The target was a metallophosphoesterase, a member of a family of enzymes that use metal ions to cleave phosphate esters. The sequence used may represent only one domain.

Target sequence: MATKTTVILPDIQYPFHDALVLSKITKAILDIQPDHIFQIGDAIDFPQVSRWTKGTAGEYAPTLQKHIDGFKGVLMRLREAAPKATITWLEGNHDLRLRDFVQQYAAPLRTLDALTTENLFDLETYKVDYVRGPVRVATNTYAVHGHEAPGYASTPQAWDTKFGKRYGTDKNIIFGHTHQPYLLTKAFGFDGKVTPRFTMNVGSIMDPVRATYVKDGAVNWVMSFALLRDDGKRVYPELITMVDRGFWLNGVKY

The starting design was an 89-residue minibinder: KKKKYKLKVKFGGKTFSFTISPDSTEEEMKKADKEYDELIKEMKKHAPKLKASDDDDDDDDREKKYVTQLILIELLKLVYRIMKKVYRS

Co-folded model of the target and the binder:
Amino acid sequence: MATKTTVILPDIQYPFHDALVLSKITKAILDIQPDHIFQIGDAIDFPQVSRWTKGTAGEYAPTLQKHIDGFKGVLMRLREAAPKATITWLEGNHDLRLRDFVQQYAAPLRTLDALTTENLFDLETYKVDYVRGPVRVATNTYAVHGHEAPGYASTPQAWDTKFGKRYGTDKNIIFGHTHQPYLLTKAFGFDGKVTPRFTMNVGSIMDPVRATYVKDGAVNWVMSFALLRDDGKRVYPELITMVDRGFWLNGVKY
Amino acid sequence: KKKKYKLKVKFGGKTFSFTISPDSTEEEMKKADKEYDELIKEMKKHAPKLKASDDDDDDDDREKKYVTQLILIELLKLVYRIMKKVYRS
């Protein structure tokens, strides 16, 4: 009967996100009071323990605690904006960088409960669930981060085919990882019955300027997030893309 | 979720042991703090030093070991901070 709403937060990769955009999304969450908030993975970047980071000790070594505390601040503000919503953090590949570093360089610590994501980020305080995909987020709708499916795919159709082979073709799939937002809608029908389906990439809110300076300087994405409306039978996805760091939701400009 | 932490670390030919629980005495915490300080000191003592000029460095392996050691020290500080939270919890 009642429509359930879920806000899907894309790759944040703290601290490389656009803080203004994130604050606007948090304000929209306060205004709409969703039933669920679902972060699609890659919430934190962990550049200090990345195999790809070329920074010196002076650039990154003293910042691990700051990045953890800073992202806890993001979780606190989400919880404050939506006191009653469930909040789920789906594990992404960047979120695992610290665990991988511990496994390689500090193996005796690898089983220490203090180093779990739940304890590092004090998730009990904010009532955040940390989970590994695939996860059901709405009626017949599942989230994965995207790194779990091996092989490269360059088009929405190629990703949809890859997910169909891996998870079956009878589900809606939402993912992130590639930072390229899109909504691919499909319908399957035979003998007068048509069933709608979709695959959605939620994009990211990673700051394009910082991404431009990271490697070859080419940036070809927009920032985005998503809202799901679920009436118990169908899910109505809304992919919300930023223009000049702003967006419209429910007739309100942010 | 009352946690008790027991950690044993071997470094530089020495063994360092930590036990912290909600019921730890003040004396037990002083002992843990001493072990922690000694481990940090030993890790800093064995960190490779960087040369004054990074541009003359033919030893990428030395820079990686230095950065790794600094990250390990920061990680240990983070772990110890988290472990101490169970004291008096």

The site was a largely nonpolar surface of helices and loops, including target L64, I68, L98, F101, V102, L109 and L115, with charged residues such as D69, K72 and D113 nearby. The binder met it mainly with its second helix and first strand. Every structure described here, like every gain, loss or lack of change, was a computational estimate rather than a measurement.

The first variant combined E74->H and R81->Q. Binder E74 had rested against target P62 and L64, while R81 had hydrogen-bonded to target Q65 and formed a salt bridge with D69, close to the positive K72. Computed binding fell sharply from that of the starting design, which was retained. No reliable pose emerged, so the loss could not be traced to either edit.

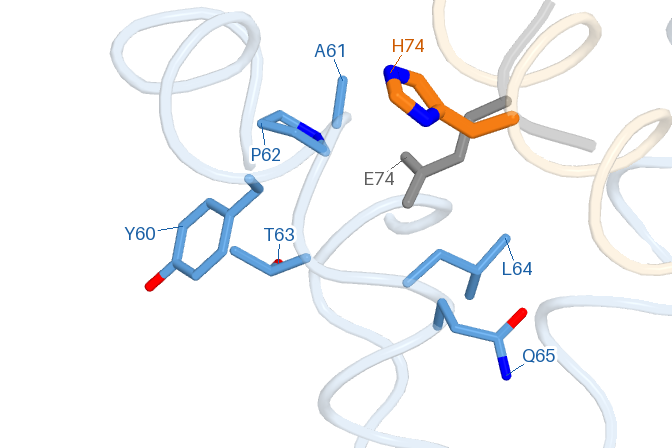
Binder edit E74->H beside target Y60 through Q65, with the old side chain gray, the new one orange and target residues blue. These views use one predicted model apiece and draw its polar contacts as dashes; the discussion ignores those that don't recur across predictions.

The edit V79->A shortened a helix residue that had touched target L112 and L115. It was predicted to strengthen binding and was carried forward. Alanine reached only L115, but binder L72, L75 and I82 gained contacts with target A106, F101 and N119, respectively. A smaller side chain probably let the surrounding helix settle more closely.

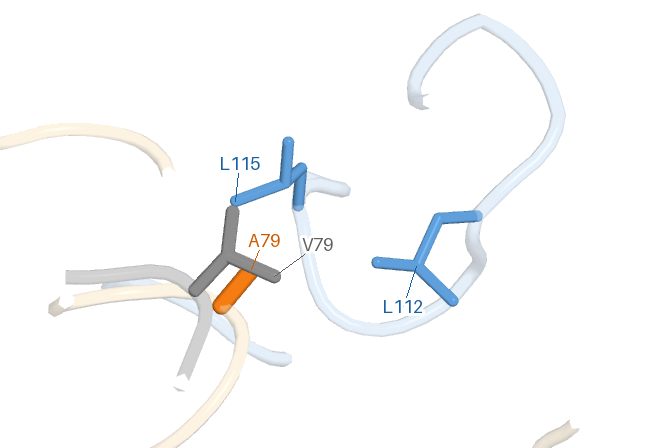
Binder edit V79->A with target L112 and L115.

The edits L72->V and L75->I altered two leucines, the first lying against target F101, Y105 and A106, the second among L64, L98, F101, V102 and L115. The pair was expected to help, and both were kept. The new residues held all those partners except L64, and binder K64 reached target W52. Branching nearer the backbone may have suited this nonpolar patch, though the contacts gave no clear explanation.

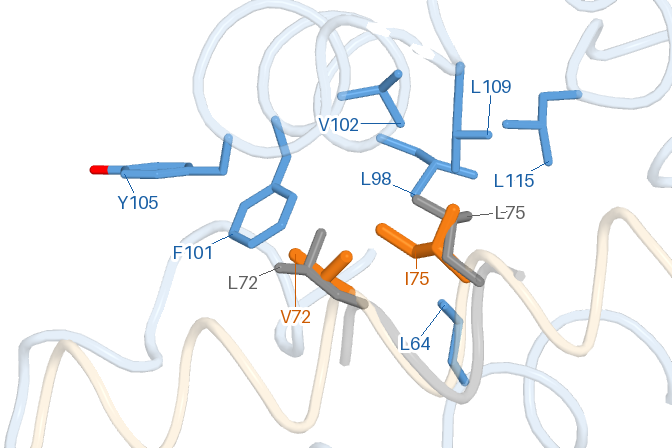
Binder edits L75->I and L72->V with target L64, L98, F101, V102, Y105 and L115.

The edit V67->I enlarged a residue that had touched target W52 and A57. Computed binding stayed about level, and valine remained. Isoleucine met target A57 and G58, while binder K64 lost W52, suggesting that the extra carbon merely rearranged contacts.

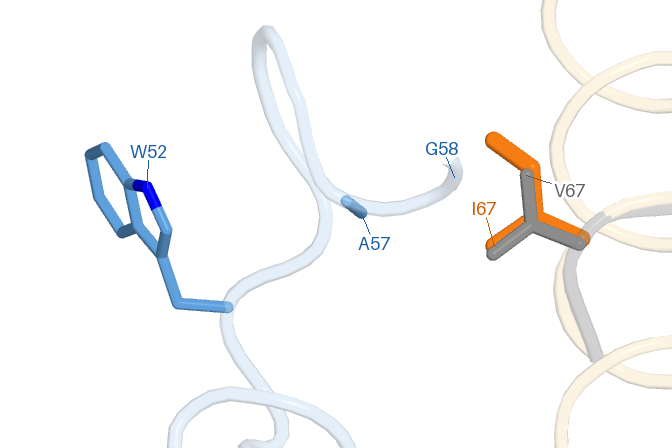
Binder edit V67->I with target W52, A57 and G58.

Three helix edits came together in T68->I, L78->I and I82->V. Binder T68 had touched target Y105; L78 had met target L64, Q65 and I68; and I82 had met target A114, N119 and L120. This variant was a better predicted binder and became the best design so far. Positions 78 and 82 kept their partners, and the isoleucine at 68 added target W52. Binder Y5 and V67 gained target N119 and Y60, respectively, while binder L7 lost L109. Replacing a hydroxyl with hydrocarbon beside aromatic rings plausibly helped, but no edit was tested alone.

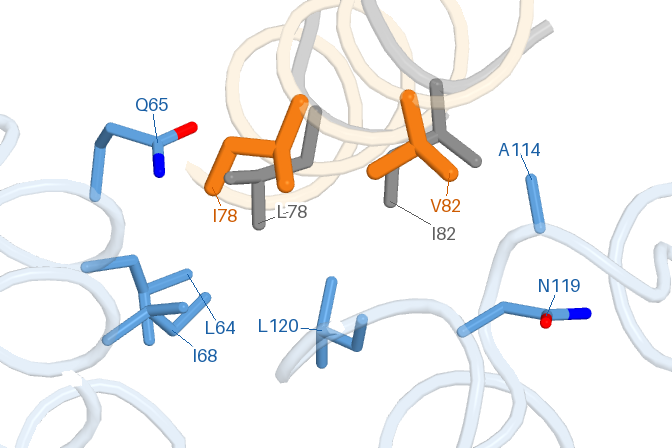
Binder edits L78->I and I82->V with target L64, Q65, I68, A114, N119 and L120.

Another variant carried K3->A, E74->Y and A79->S. Binder K3 had grazed target N119, and A79 had touched L115. Binder E74, packed against target P62 and L64, had hydrogen-bonded to Y60 and the backbone of T63 and L64. The edits were predicted to weaken binding greatly and were dropped. Alanine only brushed target D113 and serine kept L115, while tyrosine lay against A61 and P62 with none of the glutamate's hydrogen bonds. A carboxylate is well suited to accepting bonds from backbone amides, so its loss was a likely contributor.

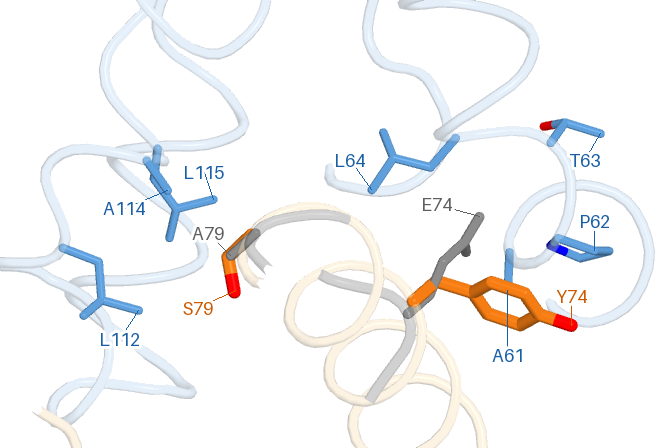
Binder edits E74->Y and A79->S with target A61 through L64, L112, A114 and L115.

The edit V67->I returned in a setting where the valine touched target Y60. It made little difference to predicted binding and was not adopted. Isoleucine shifted to target T56 and A57, and binder K64 and I68 lost W52, apparently an even exchange.

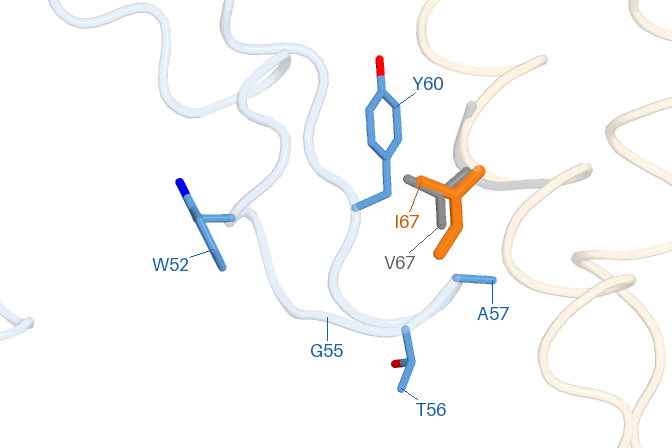
Binder edit V67->I with target W52, T56, A57 and Y60.

The pair E74->A and V82->S replaced the glutamate bonded to target Y60, T63 and L64 and the valine lying against A114, N119 and L120. The result was a much poorer predicted binder and was set aside. The pose moved, and alanine scarcely reached target A61. Serine touched A114 and bonded to its backbone but lost N119 and L120. One new hydrogen bond seemingly could not repay the lost network and nonpolar packing.

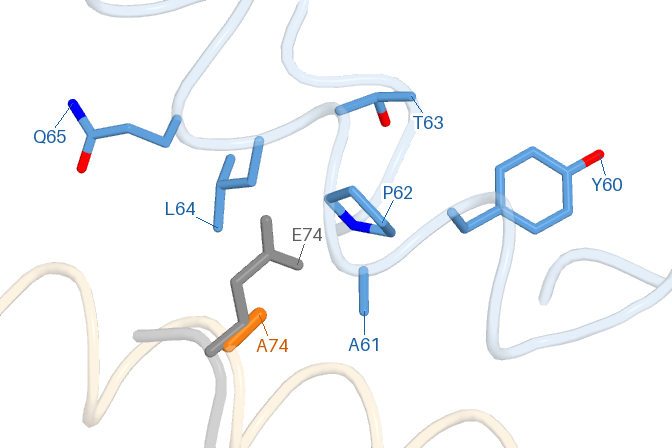
Binder edit E74->A with target Y60 through Q65.

The edits V9->M and L76->Y enlarged residues touching target P108 and L109, respectively. They were expected neither to help nor to hurt, and neither was kept. Each retained its partner amid minor gains and losses elsewhere, suggesting that these positions had room for bulk but little use for it.

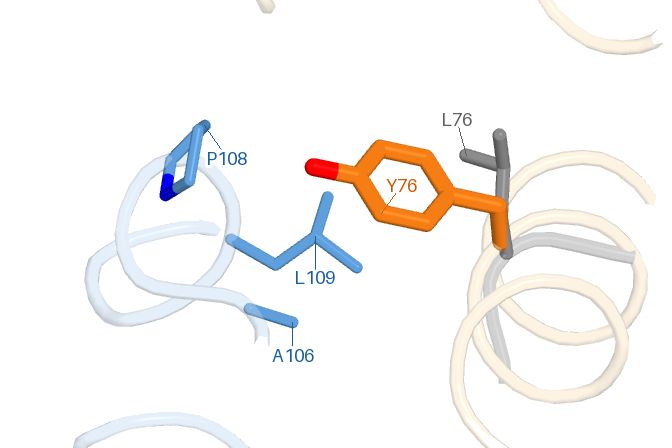
Binder edit L76->Y with target A106, P108 and L109.

A further variant joined Y5->F with E74->A. Binder Y5 had lain against target D113, A114 and N119, hydrogen-bonding to the last, and E74 had held Y60, T63 and L64. Computed binding went down steeply, and both edits were discarded. Phenylalanine touched only target L112, and alanine again just brushed A61. Removing hydrogen bonds at two separate parts of the site probably loosened the fit.

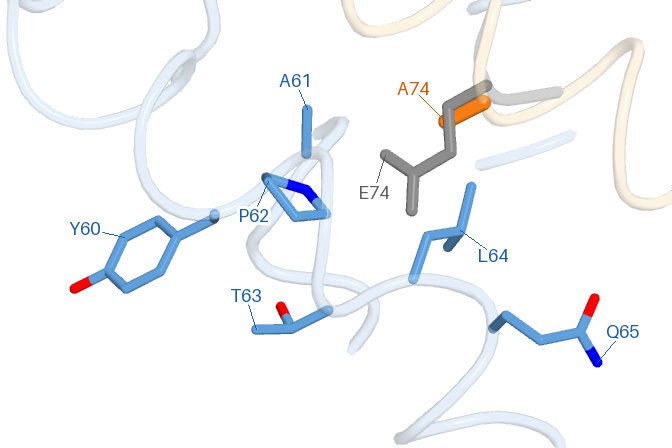
Binder edit E74->A with target Y60, A61, P62, T63, L64 and Q65.

In the combination V67->L, L70->K and M83->P, the first two binder residues had touched target Y60, and M83 had covered L112 and A114. It was expected to hurt badly and was not retained. The pose shifted and none of the new residues held a lasting contact, although binder K85 gained a salt bridge to target D122. Proline may have distorted the helix, and lysine was probably a poor substitute for leucine against the tyrosine ring.

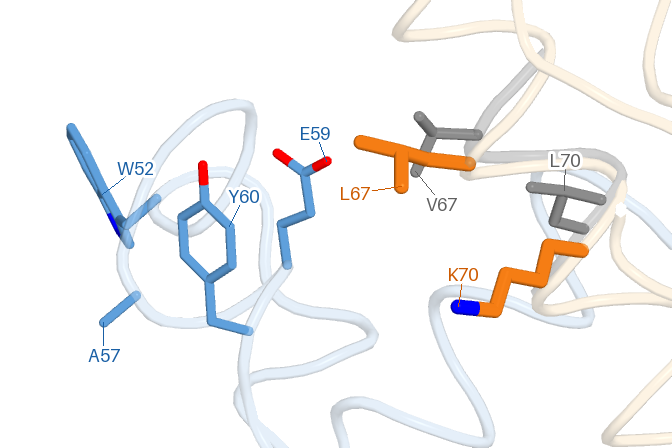
Binder edits V67->L and L70->K with target W52, A57, E59 and Y60.

The edits L7->R, L70->R and K85->Q replaced leucines touching target L112 and Y60, respectively, and a lysine near the like-charged target K72. Computed binding went down, leaving the best design so far unchanged. Binder R7 kept target L112, bonded to the T111 backbone and formed a salt bridge with D113, while Q85 made no persistent contact. However, binder R70 traded target Y60 for G58, and binder Y5 lost A114 and N119. Those losses may have outweighed the improved charge pairing.

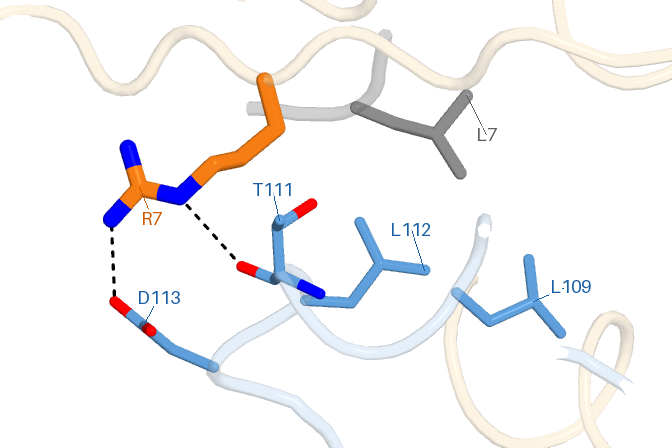
Binder edit L7->R with target L109, T111, L112 and D113.

The edits Y5->L, E74->P and V82->T changed the two binder residues facing target A114 and N119, along with the glutamate bonded to Y60, T63 and L64. A large loss of binding was predicted, and the variant was dropped. No dependable pose was available to explain it, though proline could neither replace the carboxylate nor sit easily within a helix.

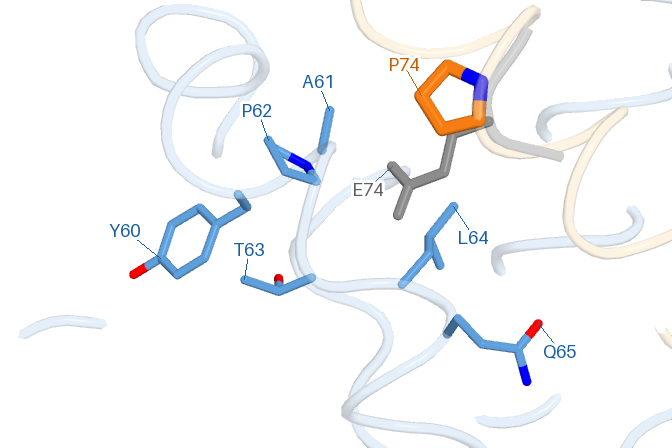
Binder edit E74->P with target Y60 through Q65.

Another variant combined L7->Q, R62->D and E63->K. Binder L7 had touched target L112, R62 had no regular partner, and E63 had lain against target G55 and T56, bonding to the T56 backbone. It was a far poorer predicted binder and was not kept. Glutamine retained L112 and aspartate remained unengaged, but lysine only skimmed G55, and binder Y5 lost target A114 and N119. Losing the backbone bond may have contributed.

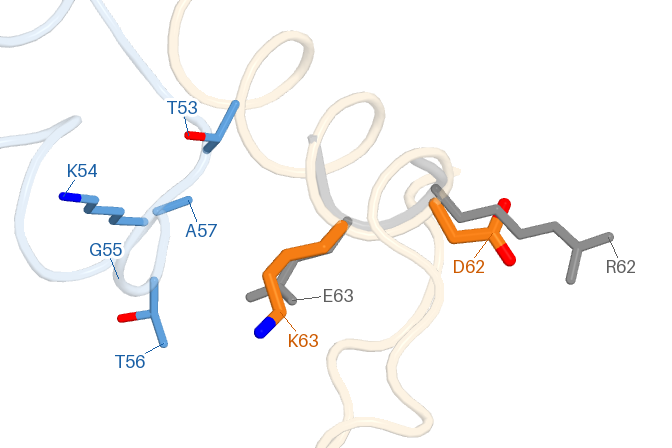
Binder edits E63->K and R62->D with target T53 through A57.

The edits E63->I, V72->T and M83->F replaced that same glutamate, a valine touching target F101 and A106, and a methionine covering L112 and A114. Together they were predicted to weaken binding substantially and were discarded. Phenylalanine kept both partners, but isoleucine made no stable contact, and threonine only grazed target F101, A106 and L109. The variant plausibly suffered from placing nonpolar chemistry at a hydrogen-bonding position and a hydroxyl on a nonpolar patch.

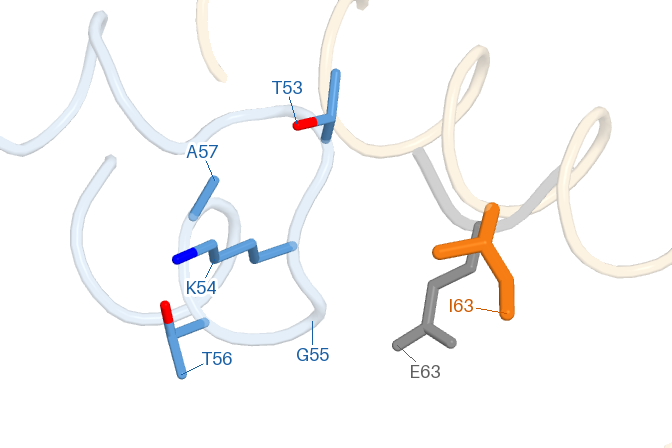
Binder edit E63->I with target T53 through A57.

The edits F11->Y, I71->L and V72->M came as a set. Binder F11 had no consistent target contact, I71 had touched target W52, Y60 and F101, and V72 had touched F101 and A106. Computed binding went up, and all three were carried forward. Tyrosine reached target P108, leucine exchanged W52 for V49, and methionine left F101 to span A106, P108 and L109. Binder I75 also gained L109. Fuller coverage around target P108 and L109 was a likely reason, although the edits' separate shares were unknown.

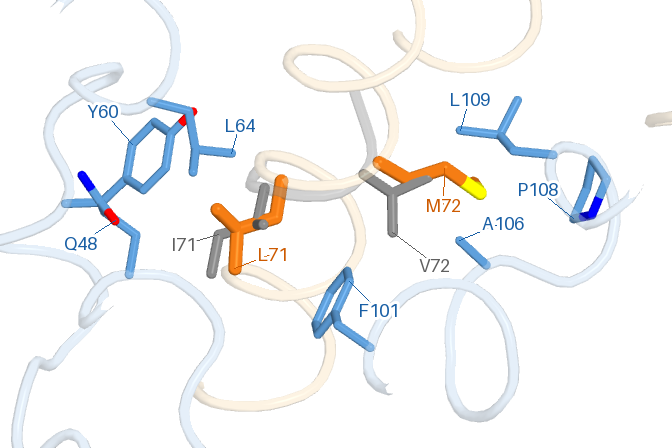
Binder edits I71->L and V72->M with target Y60, F101, A106, P108 and L109.

The pair K8->N and V67->I changed a binder lysine with no steady partner and the valine touching target A57 and Y60. Predicted binding was essentially unchanged, and neither edit was adopted. Asparagine stayed unengaged, and isoleucine met target W52 and A57. Binder L70 and L71 lost target Y60 while L71 and E74 gained A61, apparently another even exchange.

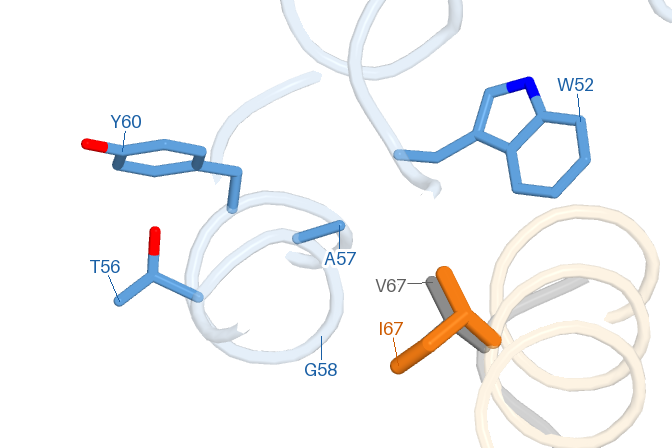
Binder edit V67->I with target W52, A57 and Y60.

The best design overall carried F11->Y, T68->I, I71->L, L72->M (by way of valine), L75->I, L78->I, V79->A and I82->V. It was a far better predicted binder than the start, with a confidently modelled interface.

Final sequence: KKKKYKLKVKYGGKTFSFTISPDSTEEEMKKADKEYDELIKEMKKHAPKLKASDDDDDDDDREKKYVIQLLMIEILKIAYRVMKKVYRS

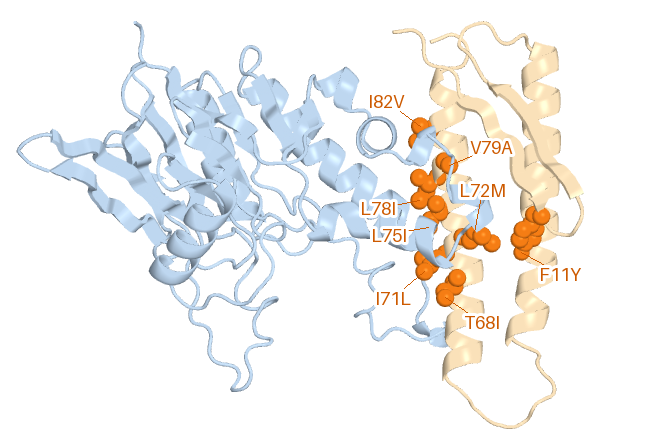
The final complex, with the target pale blue, the binder pale orange and side chains differing from the start as orange spheres.

The predictions favored a nonpolar helix face with carefully sized side chains. Binder I75 sat centrally among target L64, L98, F101, V102, L109 and L115, supported by I68 and L71 against the aromatic rings and M72 over A106, P108 and L109. Farther along the binder helix, they favored isoleucine at 78, valine at 82 and a small alanine at 79, the only gain isolated to one edit. Extra bulk at binder positions 9, 67 and 76 brought no predicted benefit.

Around this core, the predictions favored keeping binder E74 for target Y60 and the T63 and L64 backbone, Y5 for target N119, and E63 beside target T56 and A57. Every variant replacing one of these was a much poorer predicted binder, though each also carried other edits. With the same caveat, the predictions argued against proline in the binding helix, positive charge at binder position 70, and small polar side chains at binder positions 72, 79 and 82.